# Shaping an antibody Fv against the sulfur relay protein DsrC

The binding site on bacterial DsrC posed a problem of mixed chemistry. Aliphatic and aromatic side chains lay among glutamates and lysines, spread over helices and their connecting loops. A binder had to cover the nonpolar patches while compensating any polar groups that it removed from water.

Target sequence: MQKVIAGYTVDVTQEGYLVNQSQWNKDIASEIAKELGIEDLTPGHWKVIEFLQKDFAETGKIPTIRRVNKVGNIGTQELYALFPEGPLLKATKIGGLSKPVSCV

Starting Fv: VH: EVQLVESGAEVKKPGSSVKVSCKASGGTFDEIYISWVRQAPGQGLEWMGRIVLMAGFARYAQKFQGRVTITADESTSTAYMELSSLRSEDTAVYYCARELINNFNLYMAYWGQGTTVTVSS VL: QSALTQPASVSGSLGQSVTISCTGTSSDVGGIKAVSWYQQHPGKAPNLMIYDTNRASGVSNRFSGSKSGNTASLTISGLQAEDEADYYCSSGGAGFNSVFGGGTKLTVL

Folding the sequences together gives this model.
Amino acid sequence: MQKVIAGYTVDVTQEGYLVNQSQWNKDIASEIAKELGIEDLTPGHWKVIEFLQKDFAETGKIPTIRRVNKVGNIGTQELYALFPEGPLLKATKIGGLSKPVSCV
Amino acid sequence: EVQLVESGAEVKKPGSSVKVSCKASGGTFDEIYISWVRQAPGQGLEWMGRIVLMAGFARYAQKFQGRVTITADESTSTAYMELSSLRSEDTAVYYCARELINNFNLYMAYWGQGTTVTVSS
Amino acid sequence: QSALTQPASVSGSLGQSVTISCTGTSSDVGGIKAVSWYQQHPGKAPNLMIYDTNRASGVSNRFSGSKSGNTASLTISGLQAEDEADYYCSSGGAGFNSVFGGGTKLTVL
Repeated sequence: MQKVIAGYTVDVTQEGYLVNQSQWNKDIASEIAKELGIEDLTPGHWKVIEFLQKDFAETGKIPTIRRVNKVGNIGTQELYALFPEGPLLKATKIGGLSKPVSCV
Repeated sequence: EVQLVESGAEVKKPGSSVKVSCKASGGTFDEIYISWVRQAPGQGLEWMGRIVLMAGFARYAQKFQGRVTITADESTSTAYMELSSLRSEDTAVYYCARELINNFNLYMAYWGQGTTVTVSS
Repeated sequence: QSALTQPASVSGSLGQSVTISCTGTSSDVGGIKAVSWYQQHPGKAPNLMIYDTNRASGVSNRFSGSKSGNTASLTISGLQAEDEADYYCSSGGAGFNSVFGGGTKLTVL
């Protein structure tokens, strides 16, 4: 289905995930973040988001917190301070990551 | 199976503090969220705050900000709620509840048995 | 945080249906936040009945949850004596505070 996010027309699933990741931009990310209770994306937020985008491109999966700690060099305390409660779920959606076909 | 066991009943004097524990056991989860909810006699449920055990990150209801401290010991899967400067109106049953996430929403799937705290002079 | 509004009491006869409402703002009931419903018998801890529109494990299909606009509803069909209890709605999102409604006492006549 089509939706307007931050003034851009994008294709989303029923759950609001981008179907086409090439439509993602930082303005869209910021608008999704506000919907999830994060008013402003700081450099720390972008560090997490960019790690998840890179890791997803390589693995096709959302990493565990342990992998974020070890591979992403992002501490658990830092992660929860940036994305309280459900940090990986929030950061994945904000980062425009779509579920793998086998997960949809 | 998931269980939450709270510490025993407490009788306290006004002006003192109380610390209630909640030990979680059973199940396997990546994240463990514990909320604290109180209920004064004949009254409704009142959410006090939440902690994620893994990170020790706590969130508090506005009403309790400054008087409540919620902490955790991940090694024992135990959450603690400490309420300071107790008054008679703090007499209540204090519940812990383990929350799960569904589509970015939190809900209290498992409850402790409740801890009765009585504040009397 | 604005309160979730529930009727103080509702009643129904054995075998009939009742509906308990829970009204909030779009930030409490609408949008991405969903309502959960809890049953509490006297002297006991609350039990989860409904989260969003899903029944919790072991909950009878006589219990159903729905949402329209800023109002969530719990419907109990085929009322039984053991349904007499207090019912609370709650809203809470990841990254947000939780809130309970004031509670509804259900009397089964």

All structures and outcomes described here were computational predictions, and none came from an experiment. HC and LC denote the binder's heavy and light chains, with residues numbered sequentially along each chain. Each mutant was compared with the parent sequence, meaning the best design up to that point.

## 1. LC Ala94Gly

This substitution removed the methyl group of LC Ala94 in CDR-L3. Its contacts were unknown, because the starting Fv could not be placed reliably on the target. The mutant ranked worse and was set aside. Its placement was also uncertain, so no contact explained the result, although glycine may have made the loop too flexible.

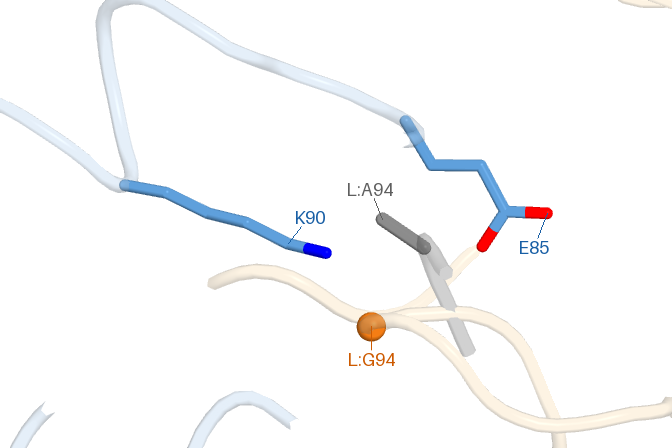
LC Ala94Gly is shown near target Glu85 and Lys90, with the old side chain in gray, the new one in orange and target residues in blue. Dashes in these pictures mark polar contacts in a single prediction; the text goes by what most predictions agree on, which may be fewer bonds.

## 2. HC Ala55Val + Ile101His

HC Ala55 in CDR-H2 became a branched valine, and HC Ile101 in CDR-H3 became a more polar histidine. Neither original residue had assignable contacts. Together the substitutions were predicted to be deleterious, and the parent sequence stood. No dependable binding geometry emerged, and the two effects could not be separated.

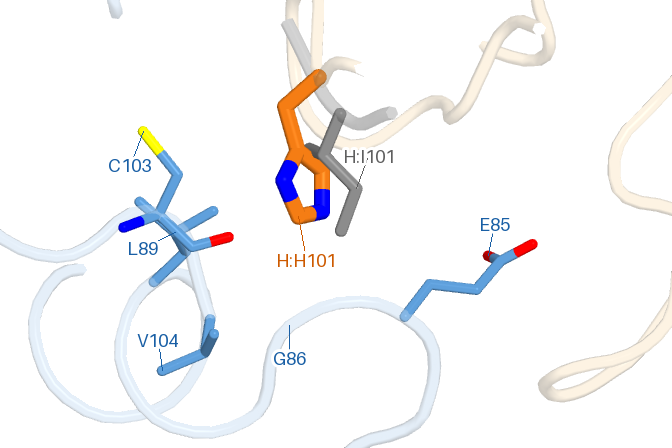
HC Ile101His is shown with target Glu85, Gly86, Leu89, Cys103 and Val104.

## 3. HC Phe29Ser

In CDR-H1, a small polar serine replaced HC Phe29, whose partners were likewise undefined. Predicted affinity increased, and the substitution was carried forward. The Fv now adopted a defined position on the target, yet the serine made no consistent contact. The benefit was therefore probably indirect: removing the bulky ring may have let the loop take a more suitable shape.

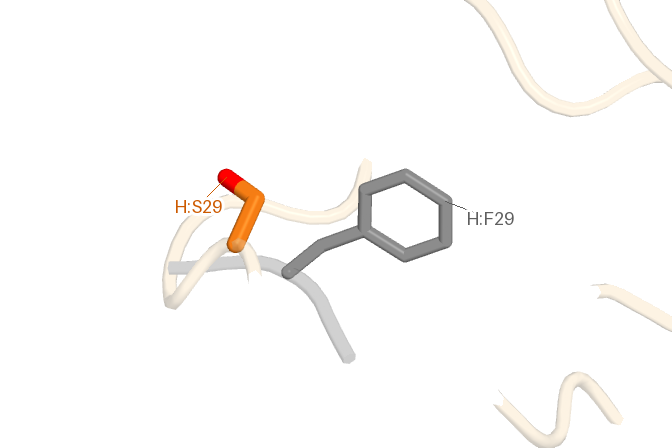
HC Phe29Ser is shown with no target residue near enough to be drawn.

## 4. HC Arg50Phe

HC Arg50 in CDR-H2, which formed a salt bridge with target Glu85, was changed to phenylalanine. The modelled interface deteriorated sharply, and arginine was retained. The mutant had no reliable placement. An aromatic ring cannot replace a guanidinium group's charge or hydrogen bonds, so the target carboxylate was probably left without an important partner.

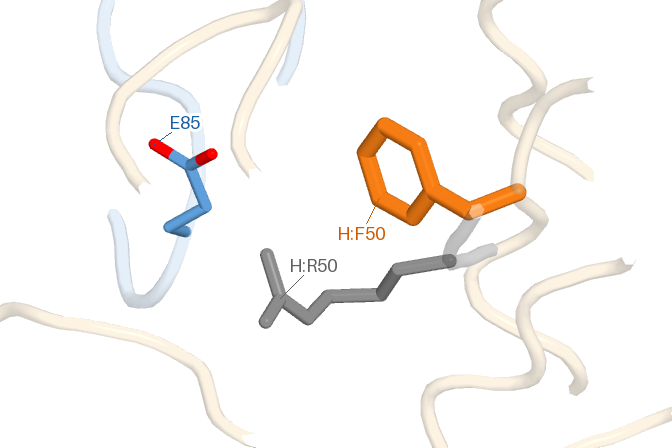
HC Arg50Phe is shown beside target Glu85.

## 5. LC Ala94Leu

In the current parent sequence, LC Ala94 rested against target Glu85, and its backbone hydrogen-bonded to target Lys90. Replacing it with leucine made the modelled interaction stronger, and this mutant became the parent sequence. Leucine kept both contacts and also reached target Gly86. The added packing plausibly explained the gain, in keeping with the earlier decline when glycine removed the side chain altogether.

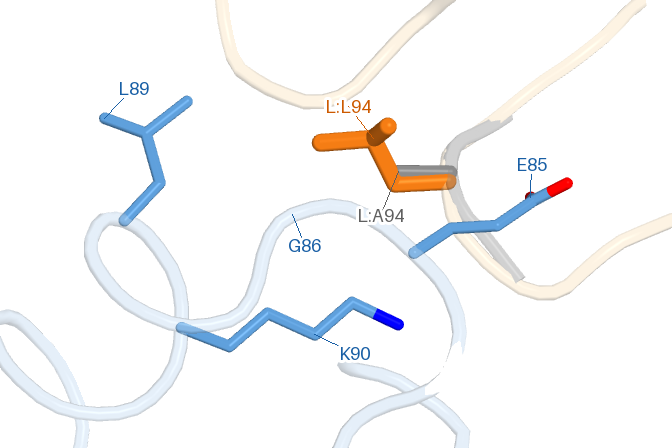
LC Ala94Leu is shown with target Glu85, Gly86, Leu89 and Lys90.

## 6. HC Tyr33Ala

HC Tyr33 in CDR-H1 lay against target Glu85 and hydrogen-bonded to the backbone of target Gly86. When it was shortened to alanine, predicted affinity decreased greatly, so tyrosine stayed. The complex could no longer be modelled with confidence. Tyrosine offers both a broad packing surface and a hydroxyl group, and a methyl group could presumably stand in for neither.

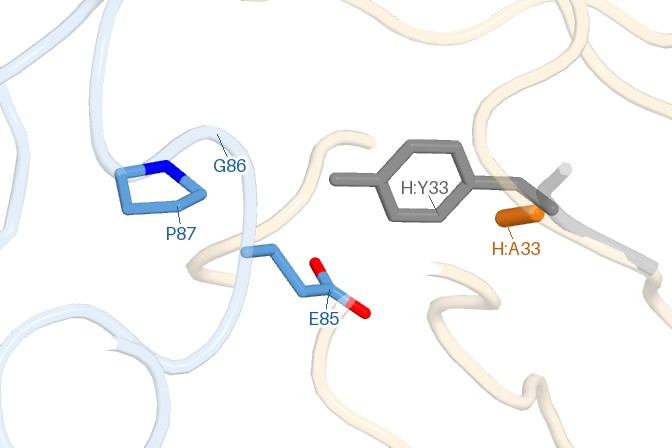
HC Tyr33Ala is superimposed on the pose of the parent sequence, with target Glu85, Gly86 and Pro87.

## 7. HC Glu31Ile

Isoleucine replaced HC Glu31, a CDR-H1 residue that hydrogen-bonded to target Tyr80. This mutant ranked far worse and was discarded. Its binding geometry was uncertain, leaving no new contacts to inspect. A carboxylate can accept a hydrogen bond from a phenolic hydroxyl whereas a hydrocarbon cannot, which suggested that this position needed its polarity.

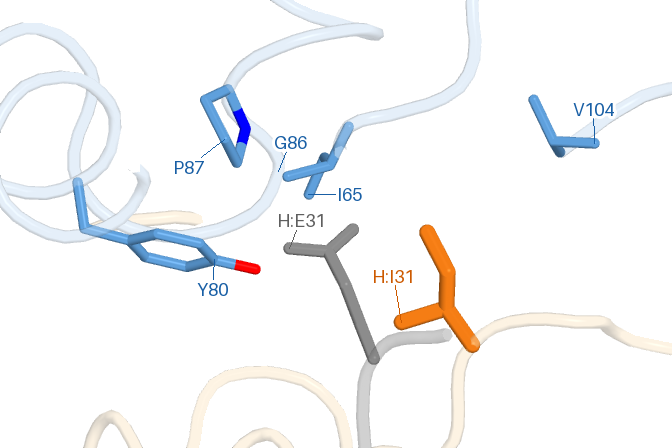
HC Glu31Ile is shown among target Ile65, Tyr80, Gly86, Pro87 and Val104.

## 8. HC Asp30Glu

HC Asp30 in CDR-H1 had no persistent contact with the target. Glutamate preserved its charge and added one methylene group. The modelled interface improved, and the substitution was kept. HC Glu30 packed against target Thr64 and Ile65 and hydrogen-bonded to the backbone of target Ile65 and Arg66. These residues lay where a loop entered a helix, a place where exposed amide groups often favor a carboxylate. Aspartate was probably too short to reach them.

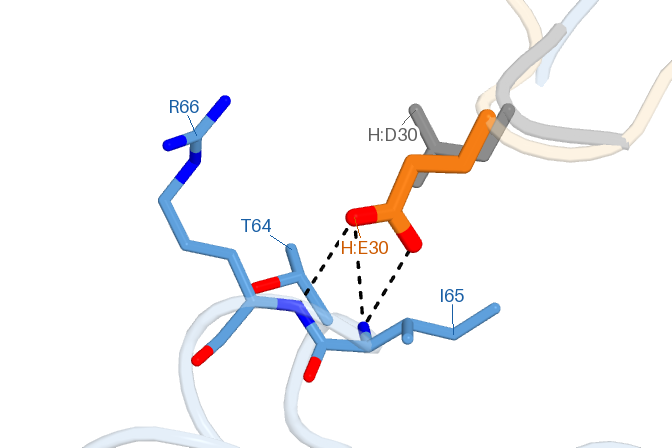
HC Asp30Glu is shown with target Thr64, Ile65 and Arg66.

## 9. HC Thr28Leu

HC Thr28 in CDR-H1, which only grazed target Val104, was exchanged for leucine. The modelled interaction got weaker, and threonine remained. Despite its greater size, leucine found no stable partner on the target. It may simply have added exposed nonpolar surface at the rim of the interface.

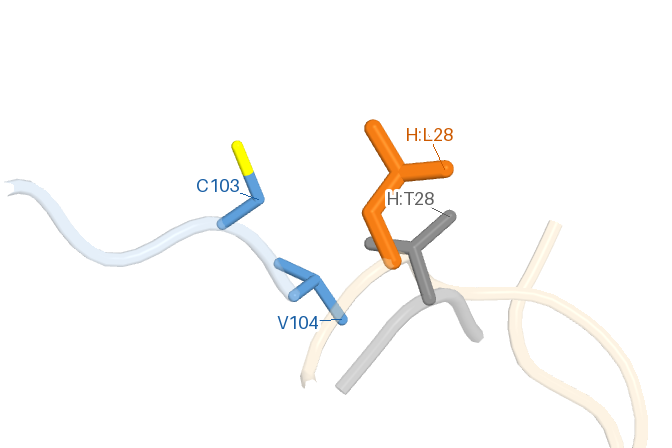
HC Thr28Leu is shown near target Cys103 and Val104.

## 10. HC Ile101Trp

HC Ile101 in CDR-H3 made marginal contact with target Leu89. Tryptophan at this position was predicted to be strongly deleterious and was not adopted. The indole did pack against target Leu89 and Ser102, so the contacts alone did not explain the loss. Accommodating so large a ring may have strained the loop or shifted its neighbors.

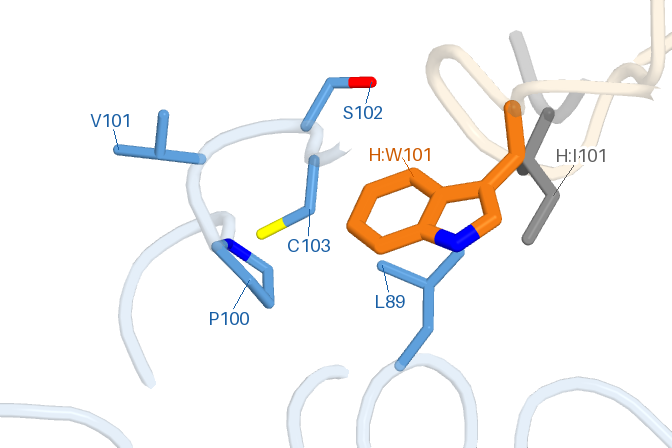
HC Ile101Trp is shown with target Leu89, Pro100, Val101, Ser102 and Cys103.

## 11. LC Gly95Ser

Serine was introduced at LC Gly95 in CDR-L3, whose backbone hydrogen-bonded to target Glu85. Predicted affinity was essentially unchanged, and the parent sequence was retained. The serine formed hydrogen bonds to target Lys90 and the backbone of target Leu36. Elsewhere, HC Arg50 lost its packing against target Glu85, and the HC Ala55 backbone lost its hydrogen bond to target Gln77. The gains and losses apparently cancelled.

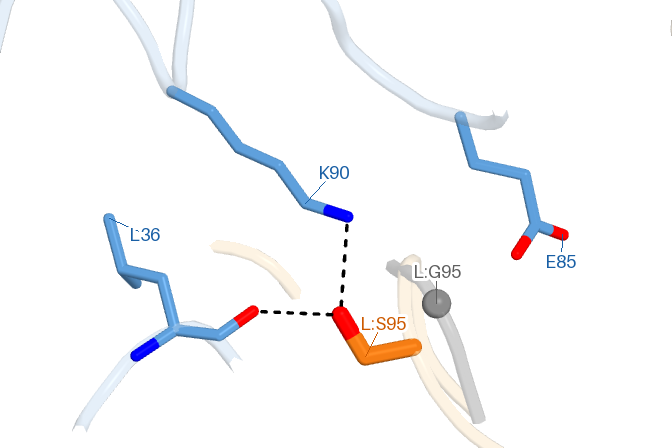
LC Gly95Ser is shown with target Leu36, Glu85 and Lys90.

## 12. HC Ser29Ala

This substitution removed the hydroxyl of HC Ser29, which had no regular partner on the target. It was predicted to be neutral, so serine stayed. The alanine formed a backbone-to-backbone hydrogen bond with target Val104, an interaction requiring no particular side chain. The similar ranking of serine and alanine suggested that the earlier advantage over phenylalanine came from small size more than polarity.

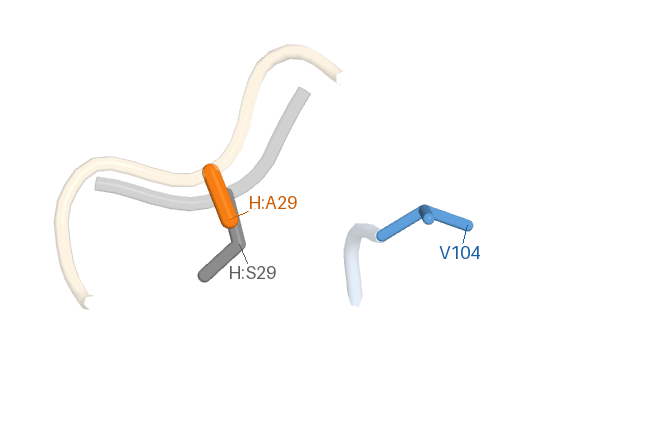
HC Ser29Ala is shown beside target Val104.

## 13. HC Val52Tyr

HC Val52 in CDR-H2 sat against target Tyr80. With tyrosine in its place, the modelled interaction became much weaker, and the mutant was dropped. No well-defined complex was obtained. Valine probably filled a tight space beside the target ring, where a second aromatic group would have forced the surfaces apart.

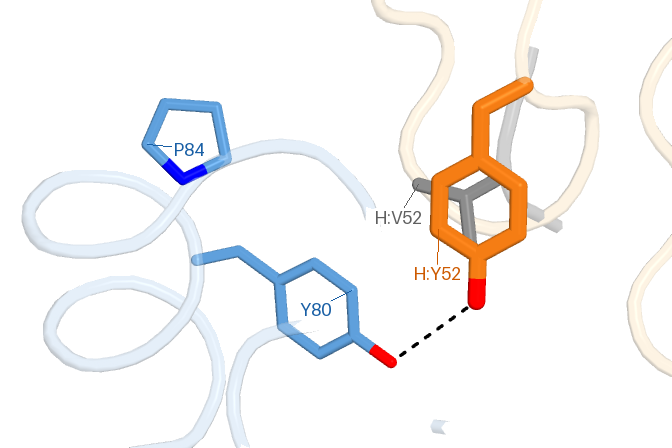
HC Val52Tyr is shown with target Tyr80 and Pro84.

## 14. LC Phe96Lys

LC Phe96 in CDR-L3, which brushed target Leu36, Gly37 and Glu85, was replaced by lysine. The mutant ranked about the same and was not carried forward. Lysine kept only a glancing contact with target Glu85 and formed no salt bridge. Tolerance of two such different side chains implied that this position contributed little to the interface.

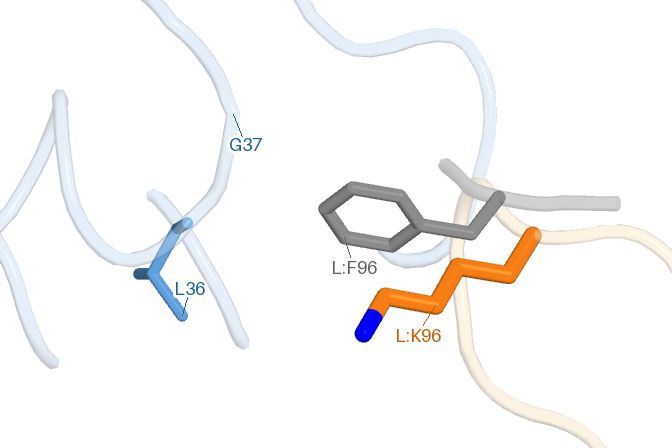
LC Phe96Lys is shown near target Leu36 and Gly37.

## 15. HC Met54Ile + Phe57Thr

Two CDR-H2 residues became β-branched. Isoleucine replaced HC Met54, which contacted target Ile65, Thr76 and Tyr80, and threonine replaced HC Phe57, which lay against target Pro84 and Glu85. Predicted affinity increased, and both substitutions were kept.

Isoleucine covered the same patch as methionine, whereas threonine only skimmed target Tyr80 and Pro84. HC Arg50 lost its packing against target Glu85 but kept the salt bridge. These contacts did not readily explain the gain. The less flexible isoleucine may have cost less entropy to bury, or removing the ring may have relieved crowding, but neither substitution was tested alone.

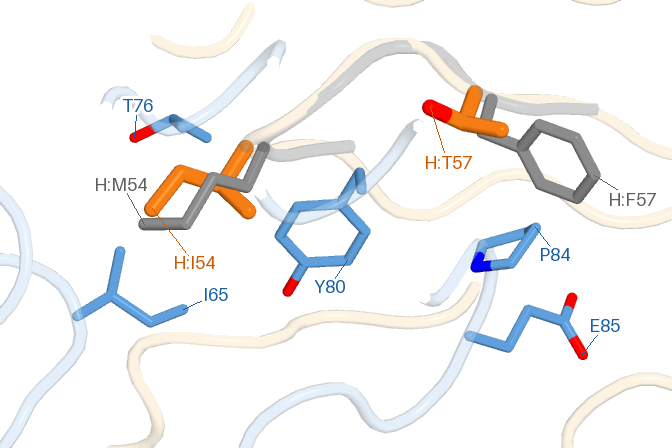
HC Met54Ile + Phe57Thr is shown with target Ile65, Thr76, Tyr80, Pro84 and Glu85.

## What the predictions favored

The best design carried HC Phe29Ser + Asp30Glu + Met54Ile + Phe57Thr together with LC Ala94Leu. It ranked far better than the starting Fv, and its interface was predicted with confidence.

Final Fv: VH: EVQLVESGAEVKKPGSSVKVSCKASGGTSEEIYISWVRQAPGQGLEWMGRIVLIAGTARYAQKFQGRVTITADESTSTAYMELSSLRSEDTAVYYCARELINNFNLYMAYWGQGTTVTVSS VL: QSALTQPASVSGSLGQSVTISCTGTSSDVGGIKAVSWYQQHPGKAPNLMIYDTNRASGVSNRFSGSKSGNTASLTISGLQAEDEADYYCSSGGLGFNSVFGGGTKLTVL

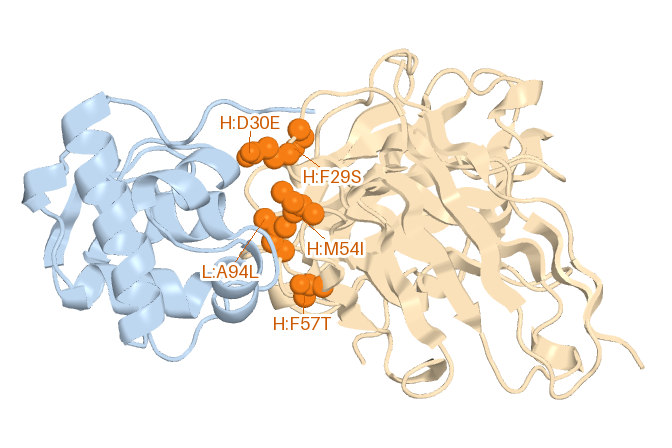
The whole final complex is shown with the target in pale blue, the binder in pale orange and the side chains that differ from the start as orange spheres.

Around target Glu85 and Gly86, the predictions favored a positive charge at HC Arg50, a hydrogen-bonding aromatic at HC Tyr33 and aliphatic bulk at LC Leu94, supported by the backbone of LC Gly95. Around target Tyr80, they favored a hydrogen-bond acceptor at HC Glu31 and compact nonpolar packing from HC Val52, Ile54 and Ala55. CDR-H1 fared best with a small residue at HC position 29 and a carboxylate at HC position 30 long enough to reach the backbone of target Ile65 and Arg66.

Several contacts in the final model were never varied, so their preferences remained open. HC Phe104 lay against target Leu36, Leu89, Lys90 and Lys93, while HC Leu100 met target Val104, HC Asn103 met target Glu15, and LC Ile32 met target Leu36.

The predictions argued most strongly against removing the polar groups at HC positions 31, 33 and 50, and against placing large aromatic rings at HC positions 52 and 101. Leucine at HC position 28 and glycine at LC position 94 were also disfavored. Overall, they favored preserving the polar anchors and lengthening a side chain only where it had both room and a suitable partner within reach.